Target: DUF1491 domain-containing protein from Hyphomicrobiales.

Target sequence: MRLKAGIWVSAYLRRCAVEGAYATLRRRGAEEAGAIFVVIDCLDGRQALFGPAPQSEISDDGIDRLWTRMHAEDWLDGLAVSTRLQREMAFDPDIWIVDVEDRAGRNFLDLAPGA

Starting binder, a nanobody numbered sequentially along its chain: QVQLVESGGGSVQPGESLRLSCQASGRSISDFYMAWYRQAPGKQRELVARIRPNGYAKYGDSAWGRFTISRDNTRNTVYLQMTSLNVEDTAVYYCNGLVPPSDGSPELYEYWGRGTQVTVSS

Computed backbone of the complex, before any changes:
């Protein structure tokens, strides 16, 4: 059984702090099952947006949540990320949004296999 | 210009399965947010399942564990596989699409199909 979304987010914020990255909660979503989006900000104009991977990509290795990059490009500018998040909020008002600032662009996420 | 047409509805007995299809025309569904809703007589329309462009799905309480939403972008089609059907699943099922504008703006435009009837009875 997977962690509630709010608990996972709290743990993720602590993980980022332990690793020396500055993470903040931009938007609180539904406590139990809200989808979680993470914005990585390299502090040089590059950002990346990660969201939940399709359930078909979850393996039997016991990992409850996997993330995927929500865009084909390696990096986007802030306007592109903001635009995509506006669409995601219009679609699902229950989402969580976490911002992570890290100059190396580290995401601290369990990523689904792929490009 | 986007049109959504449901098919696959019909009458079945309790415990049986059906697969609904929603064929989109006008544009590729590759960046669409798609969903199935249903409405039983005398009830409000309720979400059955929804699926993001990347395939991440969520389900309404009535569908959990029994129904699967999927998408096939090459056929421009979204499916709802329904199993273990019971009488309470009798409803008109509607395909719903939230469609990004081609100019890149953040708005989503909503489209509905006409619906397909599913009837579960002994």
């Amino acid at each position: 059984m997977r962690l509630k979304a709010g608990i996972w987010v709290s743990a993720y914020l602590r993980r980022c702090a332990v690793e020396g990255a500055y993470a903040t909660l931009r938007r609180r979503g539904a406590e139990e099952a809200g989808a979680i989006f993470v914005v990585i900000d390299c502090l040089d104009g590059r950002q990346a947006l990660f969201g939940p991977a399709p359930q078909s990509e979850i393996s039997d290795d016991g990992i409850d949540r996997l993330w995927t990059r929500m865009h084909a490009e390696d990096w986007l500018d802030g306007l592109a990320v903001s635009t995509r998040l506006q669409r995601e909020m219009a679609f699902d008002p229950d989402i969580w949004i976490v911002d992570v600032e890290d100059r190396a662009g580290r995401n601290f996420l369990d990523l689904a296999p792929g490009a | 210009q986007v049109q959504l047409v449901e098919s696959g509805g019909g009458s079945v007995q309790p415990g049986e399965s059906l697969r609904l299809s929603c064929q989109a025309s006008g544009r590729s569904i590759s960046d669409f947010y798609m969903a199935w809703y249903r409405q039983a007589p005398g009830k409000q329309r309720e979400l059955v399942a929804r699926i993001r462009p990347n395939g991440y799905a969520k389900y309404g309480d009535s569908a959990w564990g029994r129904f699967t939403i999927s998408r096939d972008n090459t056929r421009n089609t979204v499916y709802l596989q329904m199993t273990s059907l019971n009488v309470e699943d009798t409803a008109v099922y509607y395909c719903n699409g939230l469609v990004p504008p081609s100019d890149g703006s953040p708005e989503l435009y909503e489209y509905w199909g006409r619906g397909t009837q599913v009837t579960v009875s002994s």

All structures and changes in binding described here are computed, not measured.

## Round 1: position 98

Status of L to A at position 98: predicted affinity diminished versus the incumbent, the starting design, which stays. In the binder's CDR3 loop, L98 rests against target F91, whereas alanine makes no steady contact. In this background, losing that hydrophobic contact appears to outweigh gains elsewhere, such as binder P100 meeting target R87.

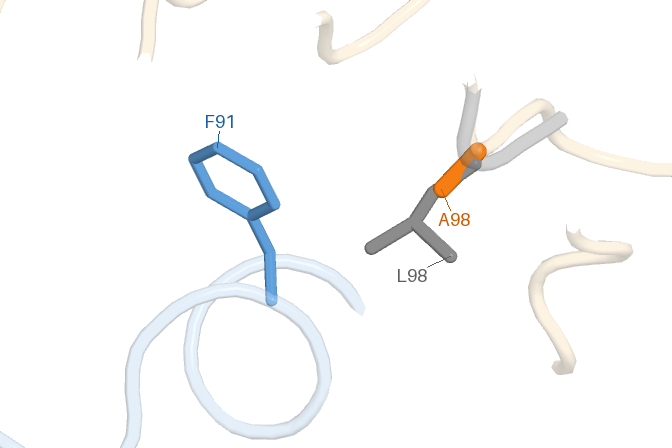
L to A at position 98 beside target F91, with the old side chain gray, the new one orange and the target blue. Only one of the repeated predictions is pictured each time, with dashes for its possible hydrogen bonds; the text goes by what most predictions agree on, which may be fewer bonds.

## Round 2: positions 33 and 56

Against the target, the form with Y to I at position 33 and Y to W at position 56 is predicted to perform far worse than the incumbent. Binder Y33, in CDR1, hydrogen-bonds to target R84 and E88 and lies against F91; binder Y56, in CDR2, contacts target P52 and Q55. The variant cannot be placed reliably, and the two mutations' effects cannot be separated.

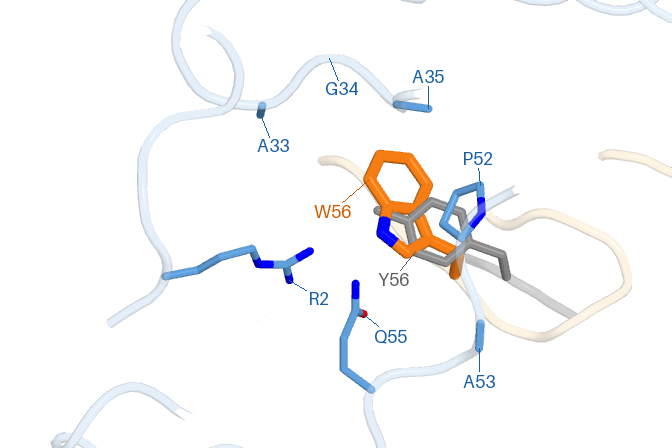
Y to W at position 56, with target A35, P52, A53 and Q55.

## Round 3: positions 57 and 58

Under A to Y at position 57 and K to S at position 58, predicted affinity moves upward, and this variant becomes the incumbent. In CDR2, Y57 keeps the backbone hydrogen bond to target Q55 and adds packing against it. S58 only grazes target A33, losing lysine's hydrogen bond to that backbone, while binder Y56 gains contact with target A35. The added ring, the smaller residue at 58, or both may help.

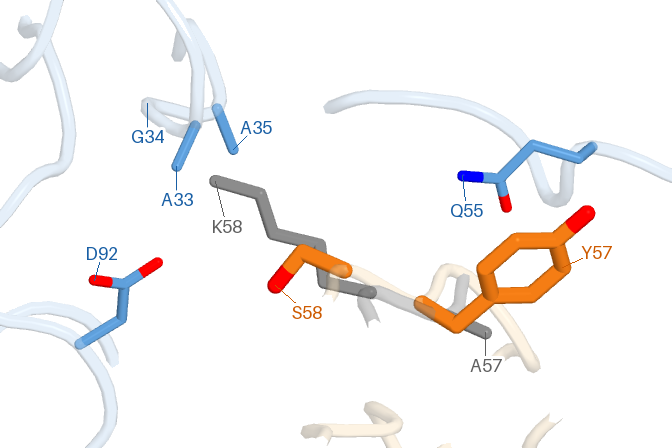
A to Y at position 57 and K to S at position 58, with target A33, A35, Q55 and D92.

## Round 4: positions 54 and 105

With N to Y at position 54 and S to D at position 105, predicted affinity is retained, and the incumbent stays. In CDR2, position 54 trades a hydrogen bond to the target P52 backbone for hydrogen bonding and packing with target E88. In CDR3, position 105 loses its backbone hydrogen bond to target R87. Gains and losses may cancel.

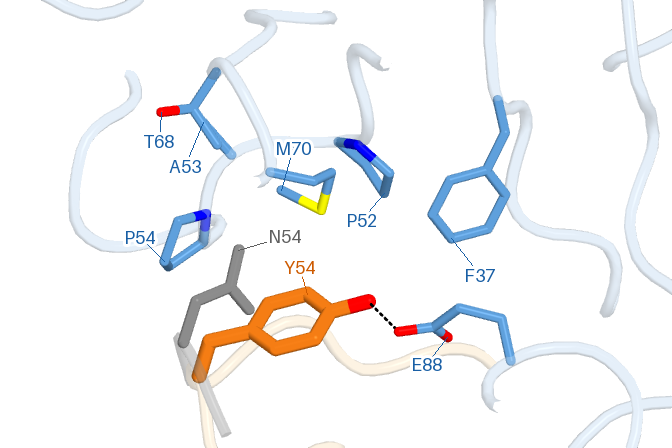
N to Y at position 54, with target F37, P52, P54 and E88.

## Round 5: position 33

The form with V in place of Y at position 33 is predicted to perform worse than the incumbent. Valine still meets target F91 but, lacking tyrosine's reach and hydroxyl, loses the hydrogen bonds to target R84 and E88. Binder R50 and R52 also lose their packing against F91, suggesting that the tyrosine helps organize its neighbors.

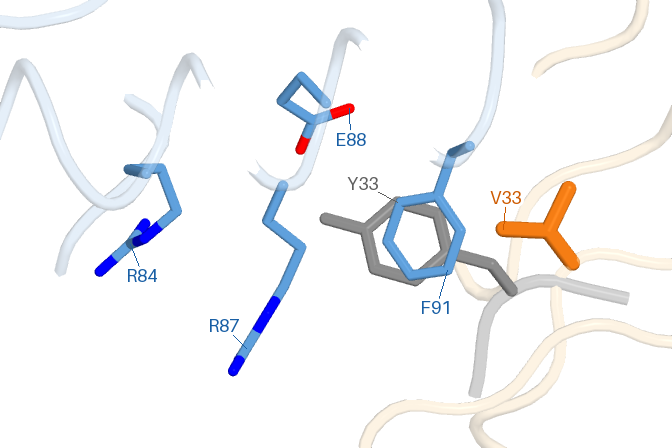
Y to V at position 33, with target R84, R87, E88 and F91.

## Round 6: position 101

Under P to K at position 101, modelled affinity rises, and the mutation is carried forward. Both residues at this CDR3 position only brush target R87, but binder R50 gains a salt bridge to target D94. Removing proline's backbone constraint may let the binder settle differently, although the local contacts do not explain the gain.

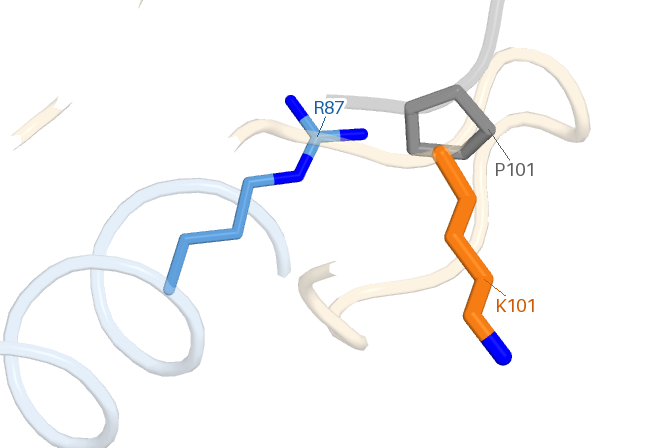
P to K at position 101, with target R87.

## Round 7: position 28

Status of S to T at position 28: predicted affinity retained from the incumbent, which stays. Neither residue at this CDR1 position makes lasting contact with the target, so the extra methyl group probably has nothing to act on.

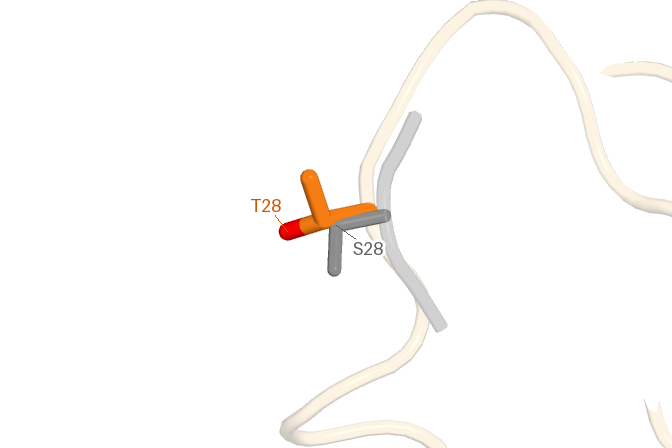
S to T at position 28, with no target residue near enough to draw.

## Round 8: position 33

Against the target, the form with Y to S at position 33 is expected to perform far worse than the incumbent. Serine contacts target F91 but loses both the packing and the hydrogen bond with target E88. Binder R50 and R52 again come away from F91, and R50 loses its salt bridge to target D94. A hydroxyl apparently cannot serve here without the ring that positions it.

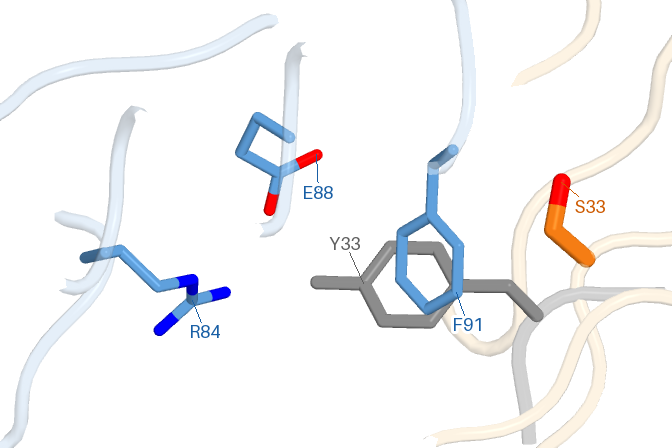
Y to S at position 33, with target R84, E88 and F91.

## Round 9: position 107

Under E to D at position 107, computed affinity does not move appreciably, and the incumbent stays. The mutation shortens a CDR3 side chain while preserving its charge, and neither version engages the target steadily.

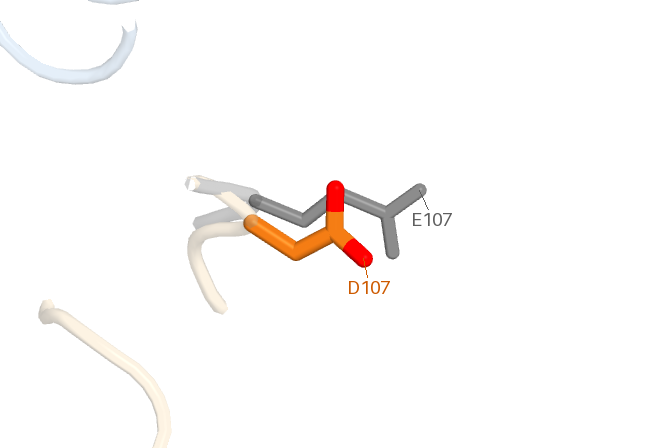
E to D at position 107, with no target residue within drawing range.

## Round 10: positions 50 and 56

Status of R to Y at position 50 with Y to K at position 56: predicted affinity greatly diminished versus the incumbent. In CDR2, R50 lies against target F91 and forms salt bridges with D92 and D94, while Y56 covers target A35 and P52 through Q55. No reliable bound arrangement emerges for the variant. Losing the charge pairing, the aromatic surface or both could be responsible.

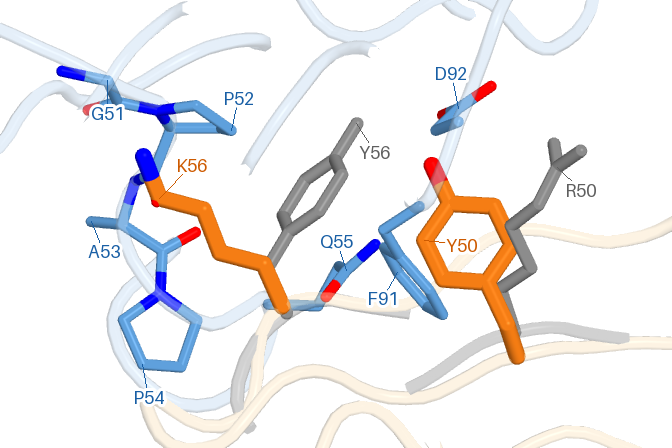
R to Y at position 50 and Y to K at position 56, laid onto the earlier design's pose, with target P52, Q55, F91 and D92.

## Round 11: position 98

The form with L to A at position 98 is now predicted to perform better than the incumbent, and replaces it. Alanine keeps only a glancing contact where leucine packs against target F91, but binder L108 gains packing there. Binder R52 also meets target F37, and binder S58 hydrogen-bonds to the target A33 backbone. The same mutation loses in round 1, so the intervening changes at 57, 58 and 101 appear to let the interface use the freed space.

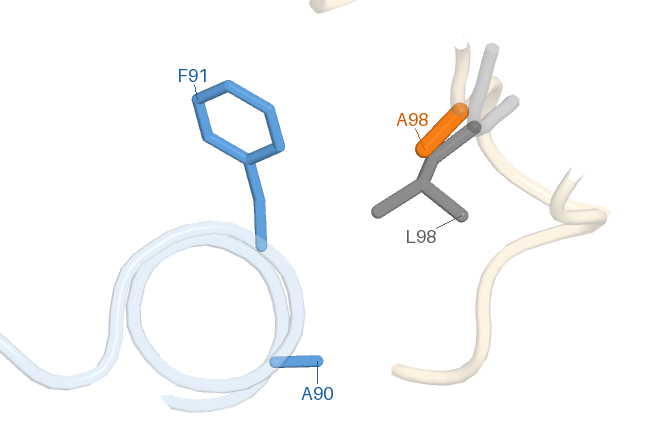
L to A at position 98, with target A90 and F91.

## Round 12: position 105

Under S to Y at position 105, predicted affinity holds level, and serine stays. Both residues only skim target T83 and R87, so the larger ring seems to find no useful surface on this helix.

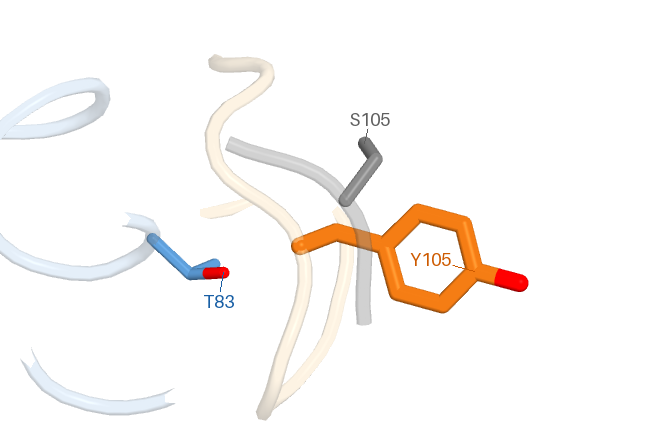
S to Y at position 105, with target T83.

## Round 13: positions 34 and 50

With M to L at position 34 and R to I at position 50, predicted affinity is diminished versus the incumbent. Position 34, in CDR1, has only marginal contact with target F91 either way. I50 preserves packing against target F91 and D92 but cannot form the salt bridges to D92 and D94. The lost charge is the likelier cause, though the paired mutations leave this unproven.

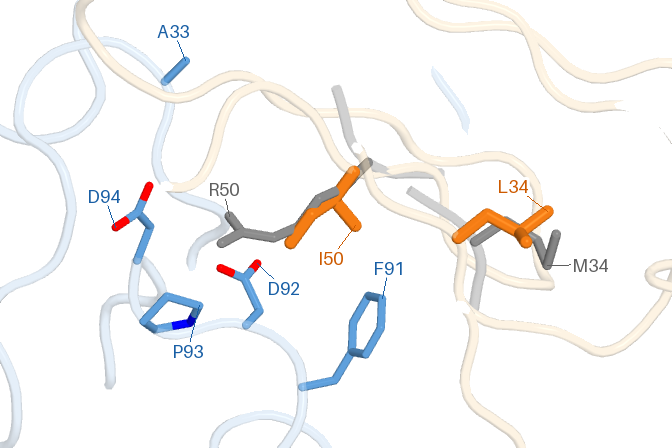
M to L at position 34 and R to I at position 50, with target F91, D92, P93 and D94.

## Round 14: position 56

Against the target, the form with Y to R at position 56 is predicted to perform far worse than the incumbent. Tyrosine covers target A35, P52, A53 and Q55, while the arginine variant has no dependable placement. This uncharged patch plausibly suits a flat ring better than a flexible cation, consistent with the lysine variant in round 10.

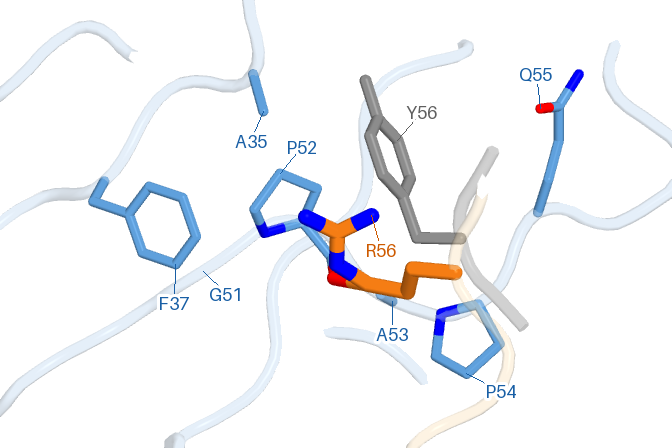
Y to R at position 56, with target A35, P52, A53 and Q55.

## Round 15: position 108

Under L to F at position 108, modelled affinity moves downward, so leucine stays. Both residues in this CDR3 position contact target R87, A90 and F91. However, binder R52 loses target F37, and binder S58 loses its hydrogen bond to target A33. The bulkier ring may shift the binder enough to loosen CDR2.

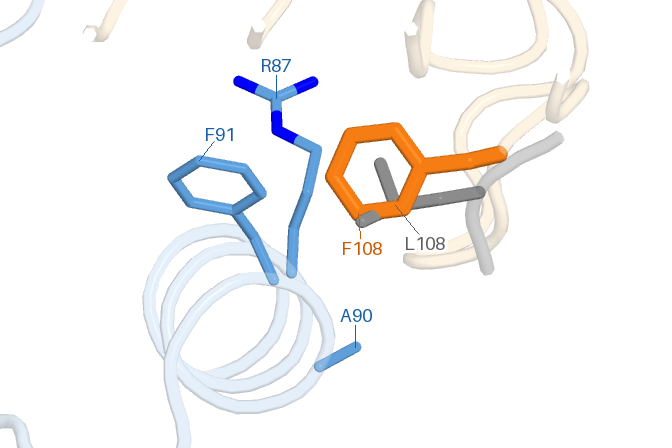
L to F at position 108, with target R87, A90 and F91.

## Round 16: position 105

Status of S to T at position 105: predicted affinity retained, with no change of incumbent. Where serine lightly touches target T83 and R87, threonine makes a backbone hydrogen bond to R87. That bond seems to add little, perhaps because water competes for it.

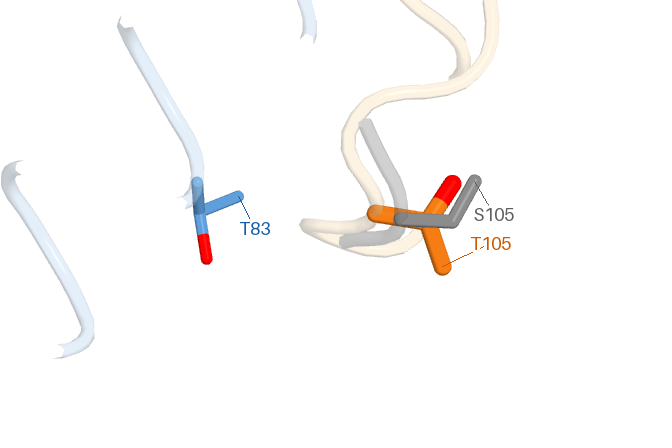
S to T at position 105, with target T83.

## Round 17: positions 56 and 58

The form with Y to F at position 56 and S to Y at position 58 is expected to perform worse than the incumbent. F56 keeps the same target partners as tyrosine. Y58 gains packing and a hydrogen bond with target D92 but gives up the bond to the target A33 backbone. That exchange may be unfavorable, though a cost from the missing hydroxyl at 56 cannot be excluded.

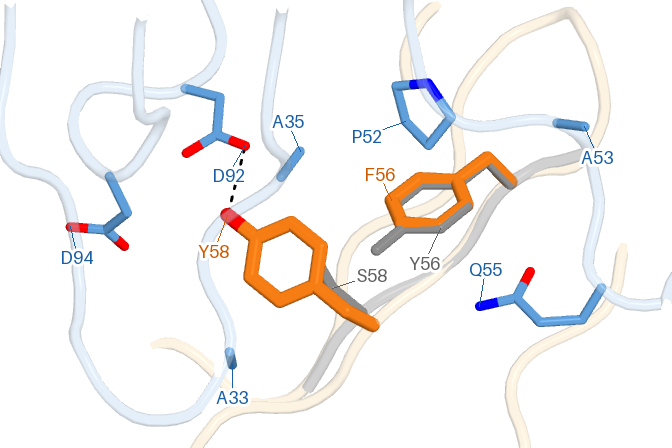
Y to F at position 56 and S to Y at position 58, with target A33, P52, Q55 and D92.

## Round 18: position 100

Under P to S at position 100, predicted affinity is essentially unchanged, and the incumbent stays. Either residue in this CDR3 position sits against target R87, suggesting that the contact does not require proline's ring.

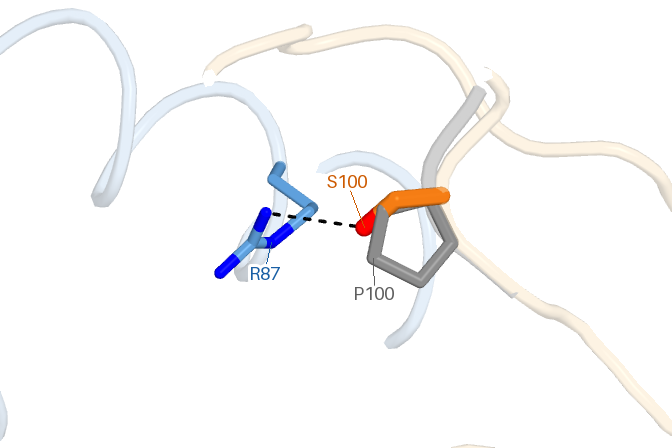
P to S at position 100, with target R87.

## Round 19: position 58

Status of S to K at position 58: predicted affinity sharply diminished versus the incumbent. Lysine forms salt bridges with target D92 and D94 but loses serine's hydrogen bond to the target A33 backbone. Binder R50 loses its bridge to D94, and binder R52 and Y56 lose target F37 and A53, respectively. Lysine may compete with R50 and displace its neighbors, so that its new salt bridges cost more than they supply.

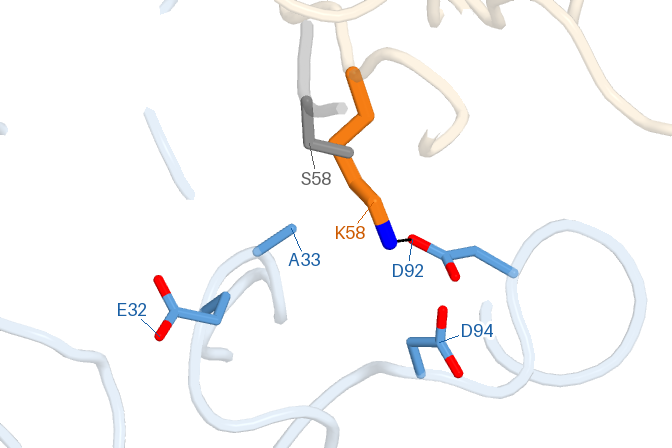
S to K at position 58, with target E32, A33, D92 and D94.

## Final design and target preferences

The best design is the incumbent from round 11, predicted to bind far better than the start, with a confidently modelled interface. It carries A to Y at position 57, K to S at position 58, L to A at position 98 and P to K at position 101.

Final sequence: QVQLVESGGGSVQPGESLRLSCQASGRSISDFYMAWYRQAPGKQRELVARIRPNGYYSYGDSAWGRFTISRDNTRNTVYLQMTSLNVEDTAVYYCNGAVPKSDGSPELYEYWGRGTQVTVSS

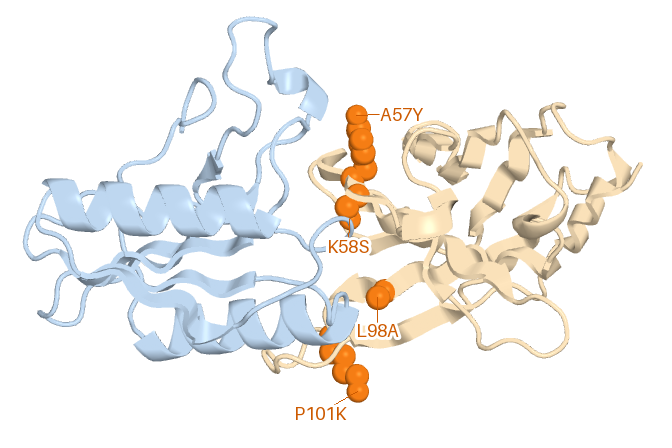
The whole final complex, with the target pale blue, the binder pale orange and side chains that differ from the start as orange spheres.

The predictions favor a binder that surrounds target F91 and pairs with the nearby acidic residues. Tyrosine at binder position 33 reaches both F91 and E88. Arginine at 50 pairs with target D92 and D94, and arginine at 52, never mutated here, pairs with E88 and D92. Further along CDR2, the favored combination is tyrosine at 56 against target A35, P52, A53 and Q55, tyrosine at 57 against Q55, and a small serine at 58 bonded to the target A33 backbone. The separate contribution of Y57 is untested.

In CDR3, the predictions prefer leucine to phenylalanine at 108 and, for unclear reasons, lysine to proline at 101. Alanine at 98 helps only with the other retained mutations present. Binder positions 28, 100, 105 and 107 tolerate the substitutions tried without benefit. The predictions argue against shrinking binder Y33, removing the charge at 50, putting a positive charge at 56, or placing a long or bulky side chain at 58, even when it makes new contacts of its own.